The target is the bifunctional phosphoglucose/phosphomannose isomerase from Metallosphaera.

Target sequence: MDSLYEDWDRLYAEANKLQVPRVEGEVFCFGMGGSGVACEVMSAFYPLLRDMRHADVVIAVSYSGNTRETLEIVRKATSAGKRIVAITSGGALATLPVERILVRGGDQPRYSFPLLFLPLVKMLRPELTEEVIRGVNANEARRVAGDLLSAIRGRIPVFYASIYLGLAKRFKQEINENAKYPAFFGEIPEVNHNEIEGYAHGSGLFPVVFSSGPLDEVTASLVNAKVIRISGIRDVSLLIQSAGFLSVMLARELGEDPEKLTRIPEGRKLVERIGS

Starting minibinder: MKRRREREKKFILKFLDYMEERLDRFYEENNIDDPDEDESYEENEEFFEEVKKTEEFKRLMKEFEQ

Modelled complex:
Amino acid sequence: MDSLYEDWDRLYAEANKLQVPRVEGEVFCFGMGGSGVACEVMSAFYPLLRDMRHADVVIAVSYSGNTRETLEIVRKATSAGKRIVAITSGGALATLPVERILVRGGDQPRYSFPLLFLPLVKMLRPELTEEVIRGVNANEARRVAGDLLSAIRGRIPVFYASIYLGLAKRFKQEINENAKYPAFFGEIPEVNHNEIEGYAHGSGLFPVVFSSGPLDEVTASLVNAKVIRISGIRDVSLLIQSAGFLSVMLARELGEDPEKLTRIPEGRKLVERIGS
Amino acid sequence: MKRRREREKKFILKFLDYMEERLDRFYEENNIDDPDEDESYEENEEFFEEVKKTEEFKRLMKEFEQ
């Protein structure tokens, strides 16, 4: 429990031993929930298509190997004659005769992010692999998380970014799922056309901007956001671990169990009843 | 060459048809939406081990390997 996200240096070292195929060209990367986060974070470093129509390669990510939506993507890609590369720990996806990267199972995807992410980096930007590994530092990630926890306390965090939108979304999702606490994210520059006006009455919000440069910092000045500057994938590697630590620290303050979900399964039951 | 790829395509599509049926039952019986997101990893492992024991799974694997 207290060890969640702690051993990511070991997970990256383990993932670095995996052999991966070389991938170039137009890529569609797909996964759901915790498995999909790897694709979303990778999009800051390699352009990813919104669908498979023009893809040279479809990368399918499912930690369990049995995710319905991901298997449907594989069905469609197969029917269209697309090259498929899978990242999975087992299940149906691991059984298929496709190029695949088998990773260690036995955990939830959000706690095993390095096992899903490093294979993507090795395939799409292999020259960045060492920077990802050098970025993981549990002590520094925990210090960053502690500073953010202090700043957020009593307010609702809102995470903004342009090219680092996957990171912003990850921070929001970790807080929602582990701490059961409200958090939001927004895309620069779209928020400059609407959401920034809301800060006229935004005293209960704590805006954070993950900055790739001056344009993002304009947004930060308009809403008085905390700015976290990102130079590259090494910083992203550190901050993803920080998101995990932050959410667990906040969960502890609120008396929440990070690993337990209540409303998500209840919502599924209610939706299922509408269809019956 | 082309025959191997066509065999792989045919197998993938047949296998996924079978898995769709099994997954529908698994999701309903365990009230889950996505085994990657829920605390269902152990149930997912057990589920797939049971799928591997079915005659249809064994038939599909044998057909592909021949």
């Amino acid at each position: 429990m207290d060890s969640l996200y702690e051993d990511w240096d070991r997970l990256y070292a383990e993932a670095n031993k995996l052999q991966v195929p070389r991938v170039e060209g137009e890529v569609f990367c797909f996964g759901m929930g915790g498995s999909g986060v790897a694709c979303e974070v990778m999009s800051a470093f390699y352009p990813l298509l919104r669908d498979m129509r023009h893809a040279d390669v479809v990368i399918a990510v499912s930690y369990s190997g049995n995710t319905r939506e991901t298997l449907e993507i594989v069905r469609k890609a197969t029917s269209a004659g697309k090259r498929i590369v899978a990242i999975t720990s087992g299940g149906a996806l691991a059984t298929l005769p496709v190029e695949r990267i088998l990773v260690r199972g036995g955990d939830q995807p959000r706690y095993s992010f390095p096992l899903l992410f490093l294979p993507l980096v090795k395939m799409l930007r292999p020259e960045l692999t060492e920077e990802v590994i050098r970025g993981v530092n549990a002590n520094e990630a925990r210090r960053v998380a502690g500073d953010l926890l202090s700043a957020i306390r009593g307010r609702i965090p809102v995470f903004y970014a342009s090219i680092y939108l996957g990171l912003a979304k990850r921070f929001k999702q970790e807080i929602n799922e582990n701490a059961k606490y409200p958090a939001f994210f927004g895309e620069i520059p779209e928020v400059n056309h609407n959401e920034i006006e809301g800060y006229a009455h935004g005293s209960g919000l704590f805006p954070v901007v993950f900055s790739s440069g001056p344009l993002d910092e304009v947004t930060a000045s308009l809403v008085n956001a905390k700015v976290i500057r990102i130079s590259g994938i090494r910083d992203v590697s550190l901050l993803i671990q920080s998101a995990g630590f932050l959410s667990v620290m906040l969960a502890r303050e609120l008396g929440e169990d990070p690993e337990k979900l209540t409303r998500i399964p209840e919502g599924r039951k209610l939706v299922e009843r509408i269809g019956s | 060459m082309k025959r191997r790829r066509e065999r792989e395509k045919k197998f993938i599509l047949k296998f996924l048809d079978y898995m769709e049926e099994r997954l529908d039952r698994f999701y309903e019986e365990n009230n889950i939406d996505d085994p990657d997101e829920d605390e269902s990893y152990e149930e997912n492992e057990e589920f797939f081990e049971e799928v591997k024991k079915t005659e249809e799974f064994k038939r599909l694997m044998k057909e592909f390997e021949q």

All structures and binding outcomes here are computed predictions, not measurements.

The first variant, Y41G in the binder's second helix, ranks about the same as the start. The tyrosine packs against target G106 and hydrogen-bonds to its backbone. With glycine, the pose shifts and a backbone hydrogen bond forms to target D107, so the ring appears dispensable. The substitution is not kept.

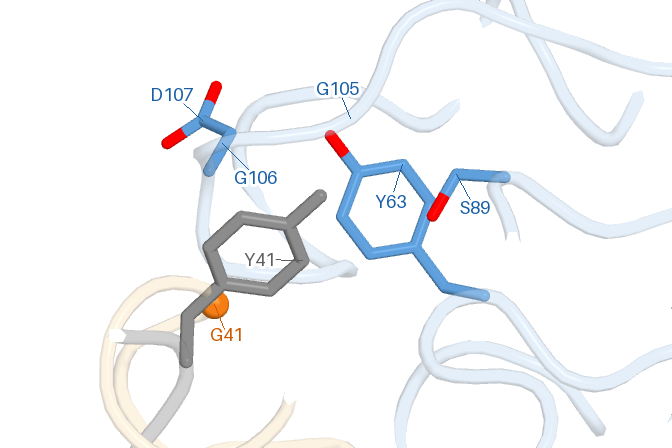
Y41G near target Y63 and G105 to D107, with the old side chain gray, the new one orange and target residues blue. In every panel, a dashed line is a polar contact in that particular model; the text goes by what most predictions agree on, which may be fewer bonds.

N44E, in the same helix, also leaves the ranking essentially unchanged. The asparagine hydrogen-bonds to target N66, while the glutamate reaches target S64 and holds N66 through a backbone bond. This looks like an even trade of polar contacts.

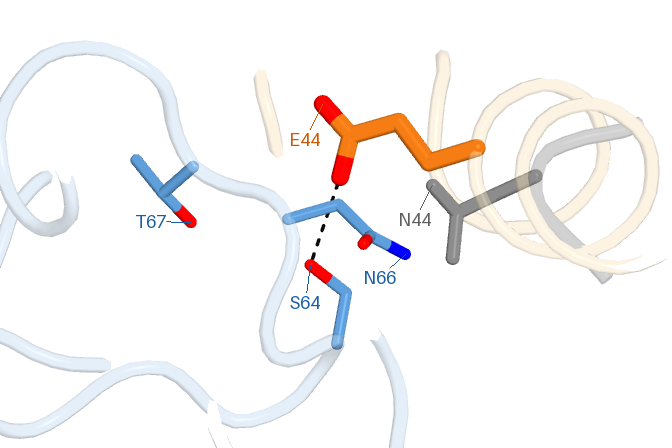
N44E beside target S64, N66 and T67.

Reversing a charge in the binder's loop with E39R makes no real difference to the calculation. The glutamate only grazes the target around Q108 and L261, and the arginine finds no lasting partner.

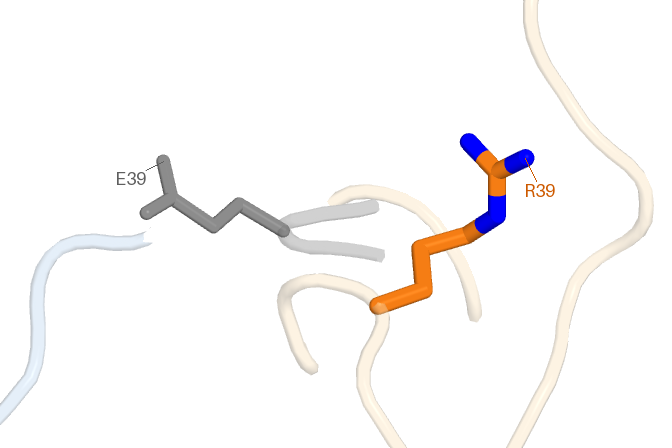
E39R, with the old binder overlaid on the new pose and no target residue close enough to draw.

E28N, late in the first helix, ranks level with the start. A marginal contact with target E272 disappears, and neighboring binder Y27 loses its hold on target N66 and R68, at no apparent cost.

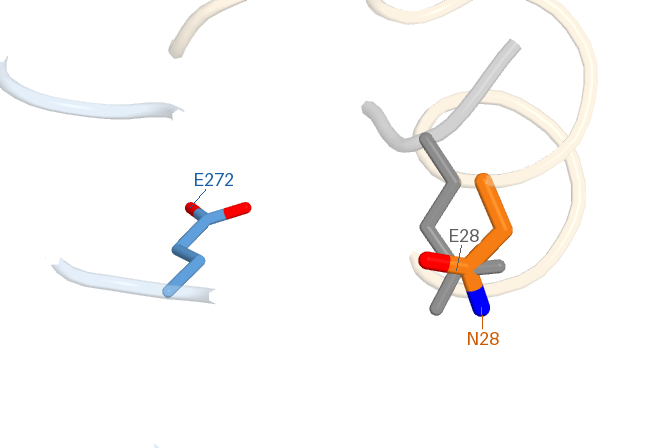
E28N near target E272.

With N44T, the model again has no clear preference. Threonine rests against target S64 and N66 but lacks the asparagine's hydrogen bond. The starting sequence remains the best design so far.

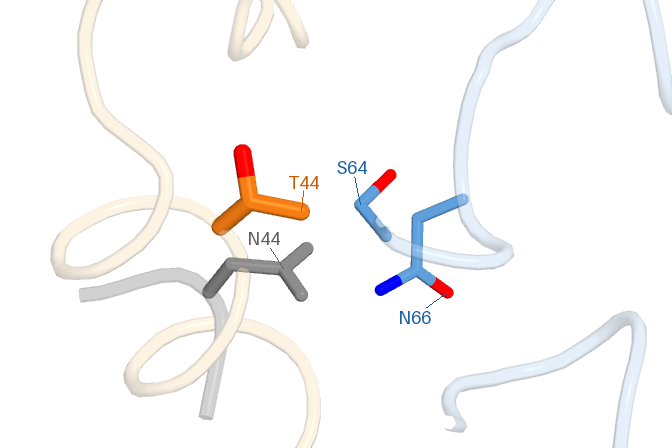
N44T beside target S64 and N66.

N44S ranks better and is carried forward. Serine hydrogen-bonds to both target S64 and N66 and adds a backbone bond to N66. A small, unbranched hydroxyl side chain may fit this polar loop more easily than asparagine, glutamate or threonine. Nearby, binder E37 gains hydrogen bonds to target S35 and S62, which could also contribute.

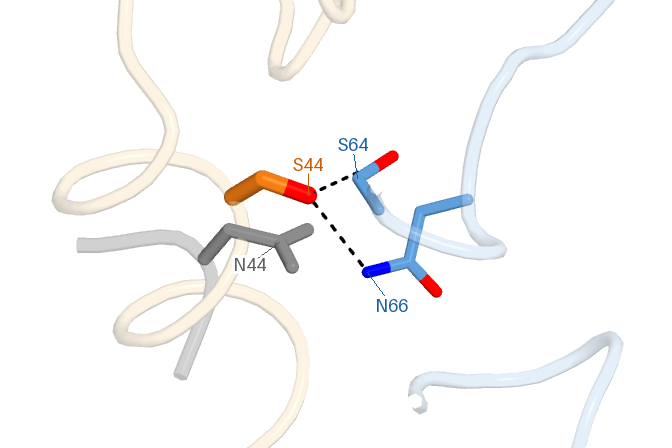
N44S beside target S64 and N66.

The next variant combines E8D and E37L, and the modelled interface improves. In the first helix, residue 8 lies against target P97 both before and after. In the loop, leucine gives up the glutamate's hydrogen bonds to target S35, S62 and T67 and only brushes S64 and N66.

Binder D38, however, picks up the bonds to S35 and S62 and is no longer close to the like charge of target E177. This hydroxyl-rich pocket suits a carboxylate, and the loop seems able to swap which one it supplies. Neither substitution is tested alone, so the gain belongs to the pair, and both are kept.

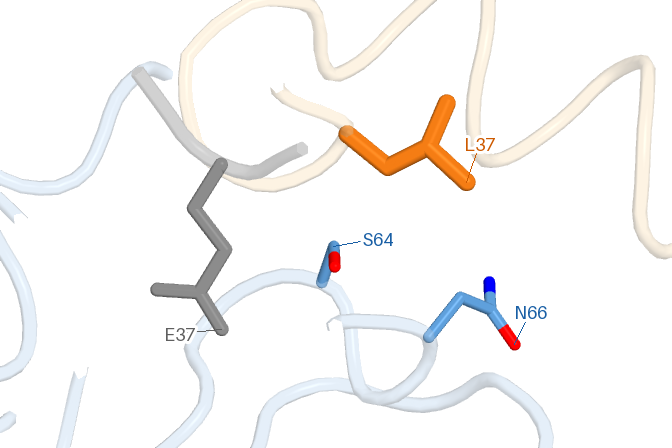
E37L near target S64 and N66, with the old binder overlaid on the new pose.

Together, D33Q and Y41P rank lower than the best design so far. Loop residue 33 is peripheral either way. Y41 by now packs against target Y63, S64 and G105 to D107, whereas proline just skims D107. Since glycine was tolerated here earlier, proline's backbone constraint may matter more than the missing ring, but D33Q could also be responsible. Both are dropped.

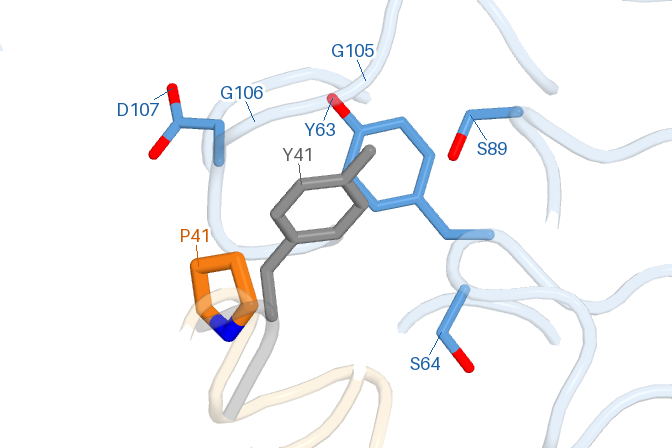
Y41P near target Y63, S64 and G105 to D107.

D38E is disfavored by the calculation. The aspartate hydrogen-bonds to target S35, S62, S64 and T67, and to the backbone of Y63 and S64. Glutamate loses that network and merely packs against target M32 and T67. The charge is the same, so the extra methylene is probably awkward for this loop and pocket.

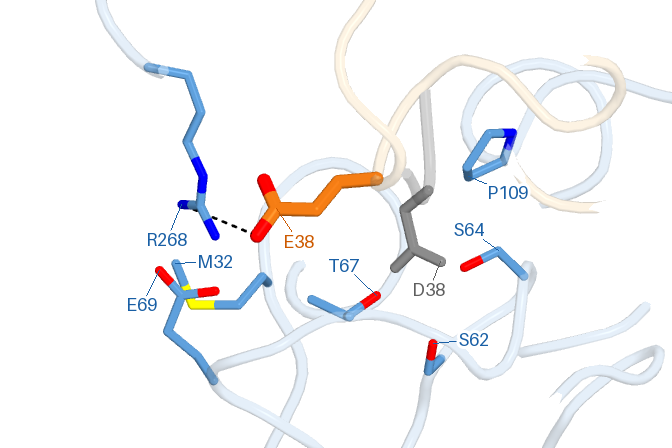
D38E among target M32, S62, S64, T67 and P109.

I32L is more likely to bind, by the model, and becomes the best design so far. In the binder's loop, isoleucine has no consistent target contact, while leucine makes a hydrophobic one with target L270. Binder Y27 also leaves target R68 to lie against R268 and form a backbone hydrogen bond with R273. Branching farther from the backbone may let this segment settle against the target helix that carries these new partners, apparently outweighing the loss of some D38 hydrogen bonds.

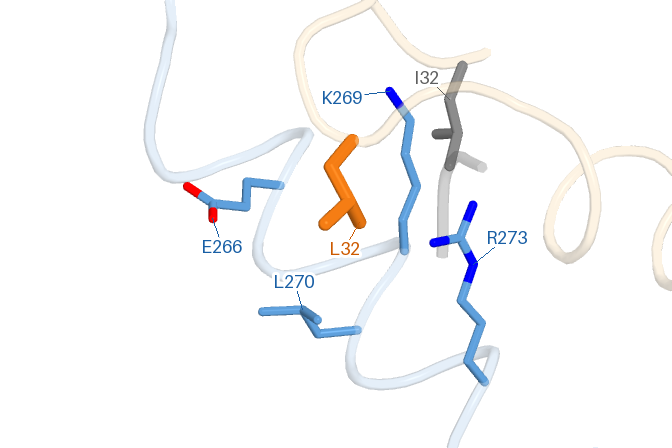
I32L near target E266, K269, L270 and R273, with the old binder overlaid on the new pose.

D33T, next door, ranks worse. The aspartate has only a faint contact with target K269, and threonine has no stable one. Although binder D38 regains hydrogen bonds, binder Y27 and E28 lose their backbone bonds to target R273. The effect is probably indirect, through the shape of the loop.

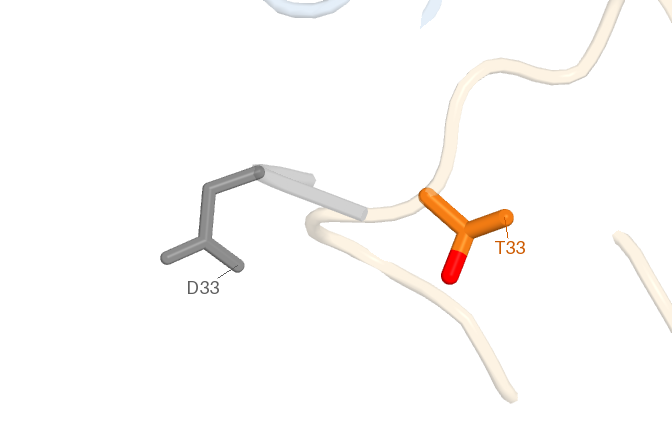
D33T, with the old binder overlaid on the new pose and no target residue close enough to draw.

With F48W in the second helix, the modelled interface deteriorates. Both rings sit on target G91 and A92, so the larger indole gains no new partner, and binder Y27 loses R268 and R273 on the target. The extra bulk may nudge the binder out of place, though the local contacts do not show why.

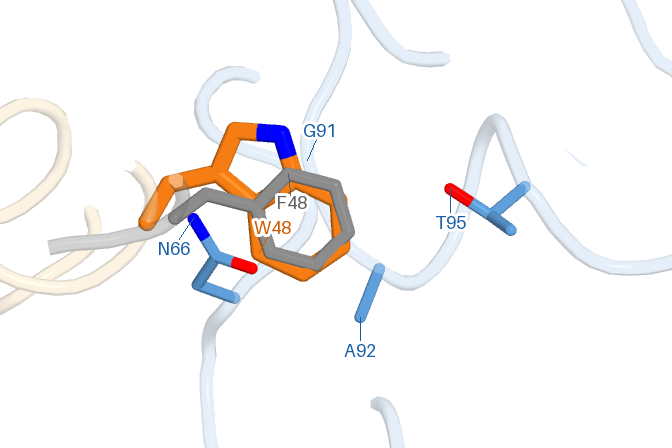
F48W near target N66, G91, A92 and T95.

I12L ranks far lower. Isoleucine in the first helix packs into a largely nonpolar patch formed by target T78, L96 and P97. Leucine keeps these partners and adds V98, but the pose shifts, separating binder D8 from target P97 and binder Y27 from target R268. The patch seems sensitive to side-chain shape, even at equal size.

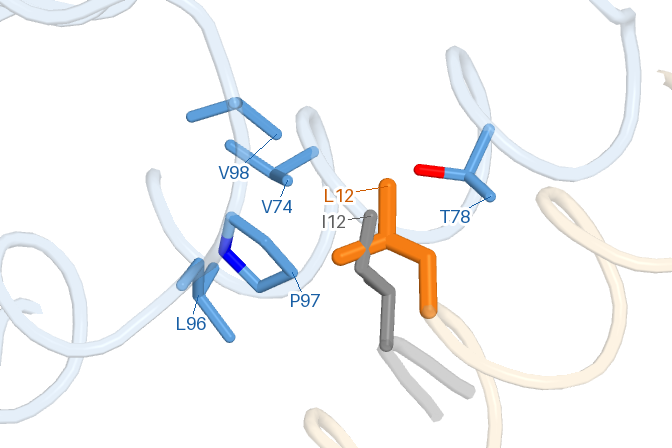
I12L among target V74, T78, L96, P97 and V98.

Pairing L16F with Y27Q ranks much worse, and the model can no longer place the binder with confidence. Before the change, L16 packs against target L71, V74 and R75, and Y27 against target R268, K269 and E272. Phenylalanine could crowd the first site and glutamine could cover the second poorly, but this variant cannot separate the two effects.

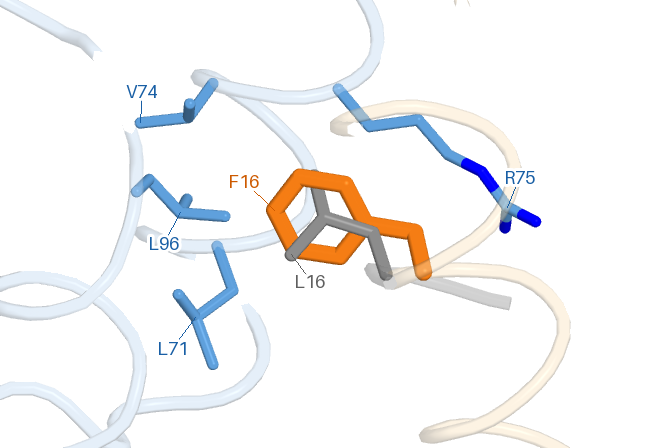
L16F near target L71, V74, R75 and L96.

I12N is strongly disfavored by the calculation. Asparagine still touches target T78, L96 and P97, while binder L13 loses target R75 and the backbone bonds to target R273 disappear. Burying a polar amide is probably costly. Taken with I12L, this suggests that the site needs isoleucine's beta-branched shape as well as its hydrophobicity.

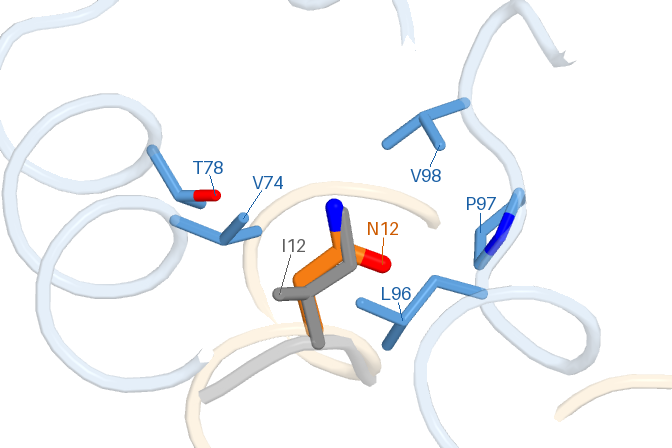
I12N among target V74, T78, L96, P97 and V98.

D38E, now in the design carrying I32L, again ranks worse. Here the aspartate hydrogen-bonds to target S64 and T67, and the glutamate does enter the pocket, bonding to S35, S62 and T67. However, binder Y27 and E28 lose their bonds to target R273, and binder E39 approaches the like charge of target E177. In both backgrounds, the longer side chain seems hard to accommodate without giving up contacts.

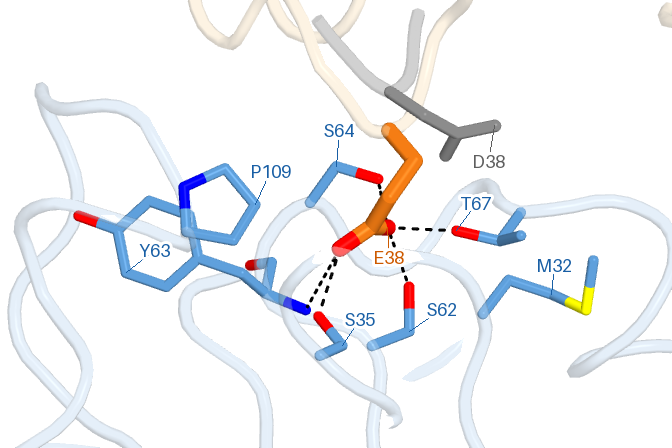
D38E among target S35, S62, S64, T67 and P109.

The best design overall carries E8D, I32L, E37L and N44S. It ranks far above the start, and its interface is predicted with confidence.

Final sequence: MKRRRERDKKFILKFLDYMEERLDRFYEENNLDDPDLDESYEESEEFFEEVKKTEEFKRLMKEFEQ

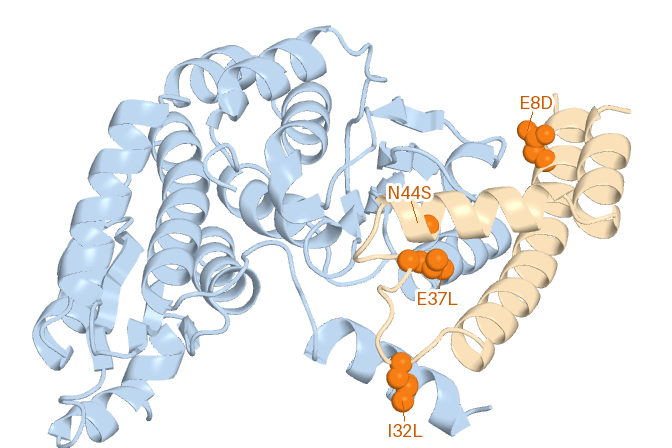
The final complex, with the target pale blue, the binder pale orange and the side chains that differ from the start as orange spheres.

For this target, the predictions favor a nonpolar helix face against the surface running from target L71 to T78 and from A92 to P97. Isoleucine at binder position 12 is the clearest requirement, with L16 and F15 packing alongside and phenylalanine preferred over tryptophan at 48. Binder D17, E20 and D24 form salt bridges with target R75 and R68, though they are not tested by substitution.

The polar region around target S64, N66 and T67 favors short side chains on the binder: aspartate at 38 and serine at 44. Leucine at 32 is favored against target L270, with Y27 lying along the same target helix and D33 retained. Aspartate at 8 and leucine at 37 are supported only as a pair.

The model disfavors leucine or asparagine at 12, threonine at 33, glutamate at 38, and the combinations D33Q with Y41P and L16F with Y27Q. Even conservative substitutions can disturb distant contacts, so a new local contact should be weighed against what the rest of the binder loses.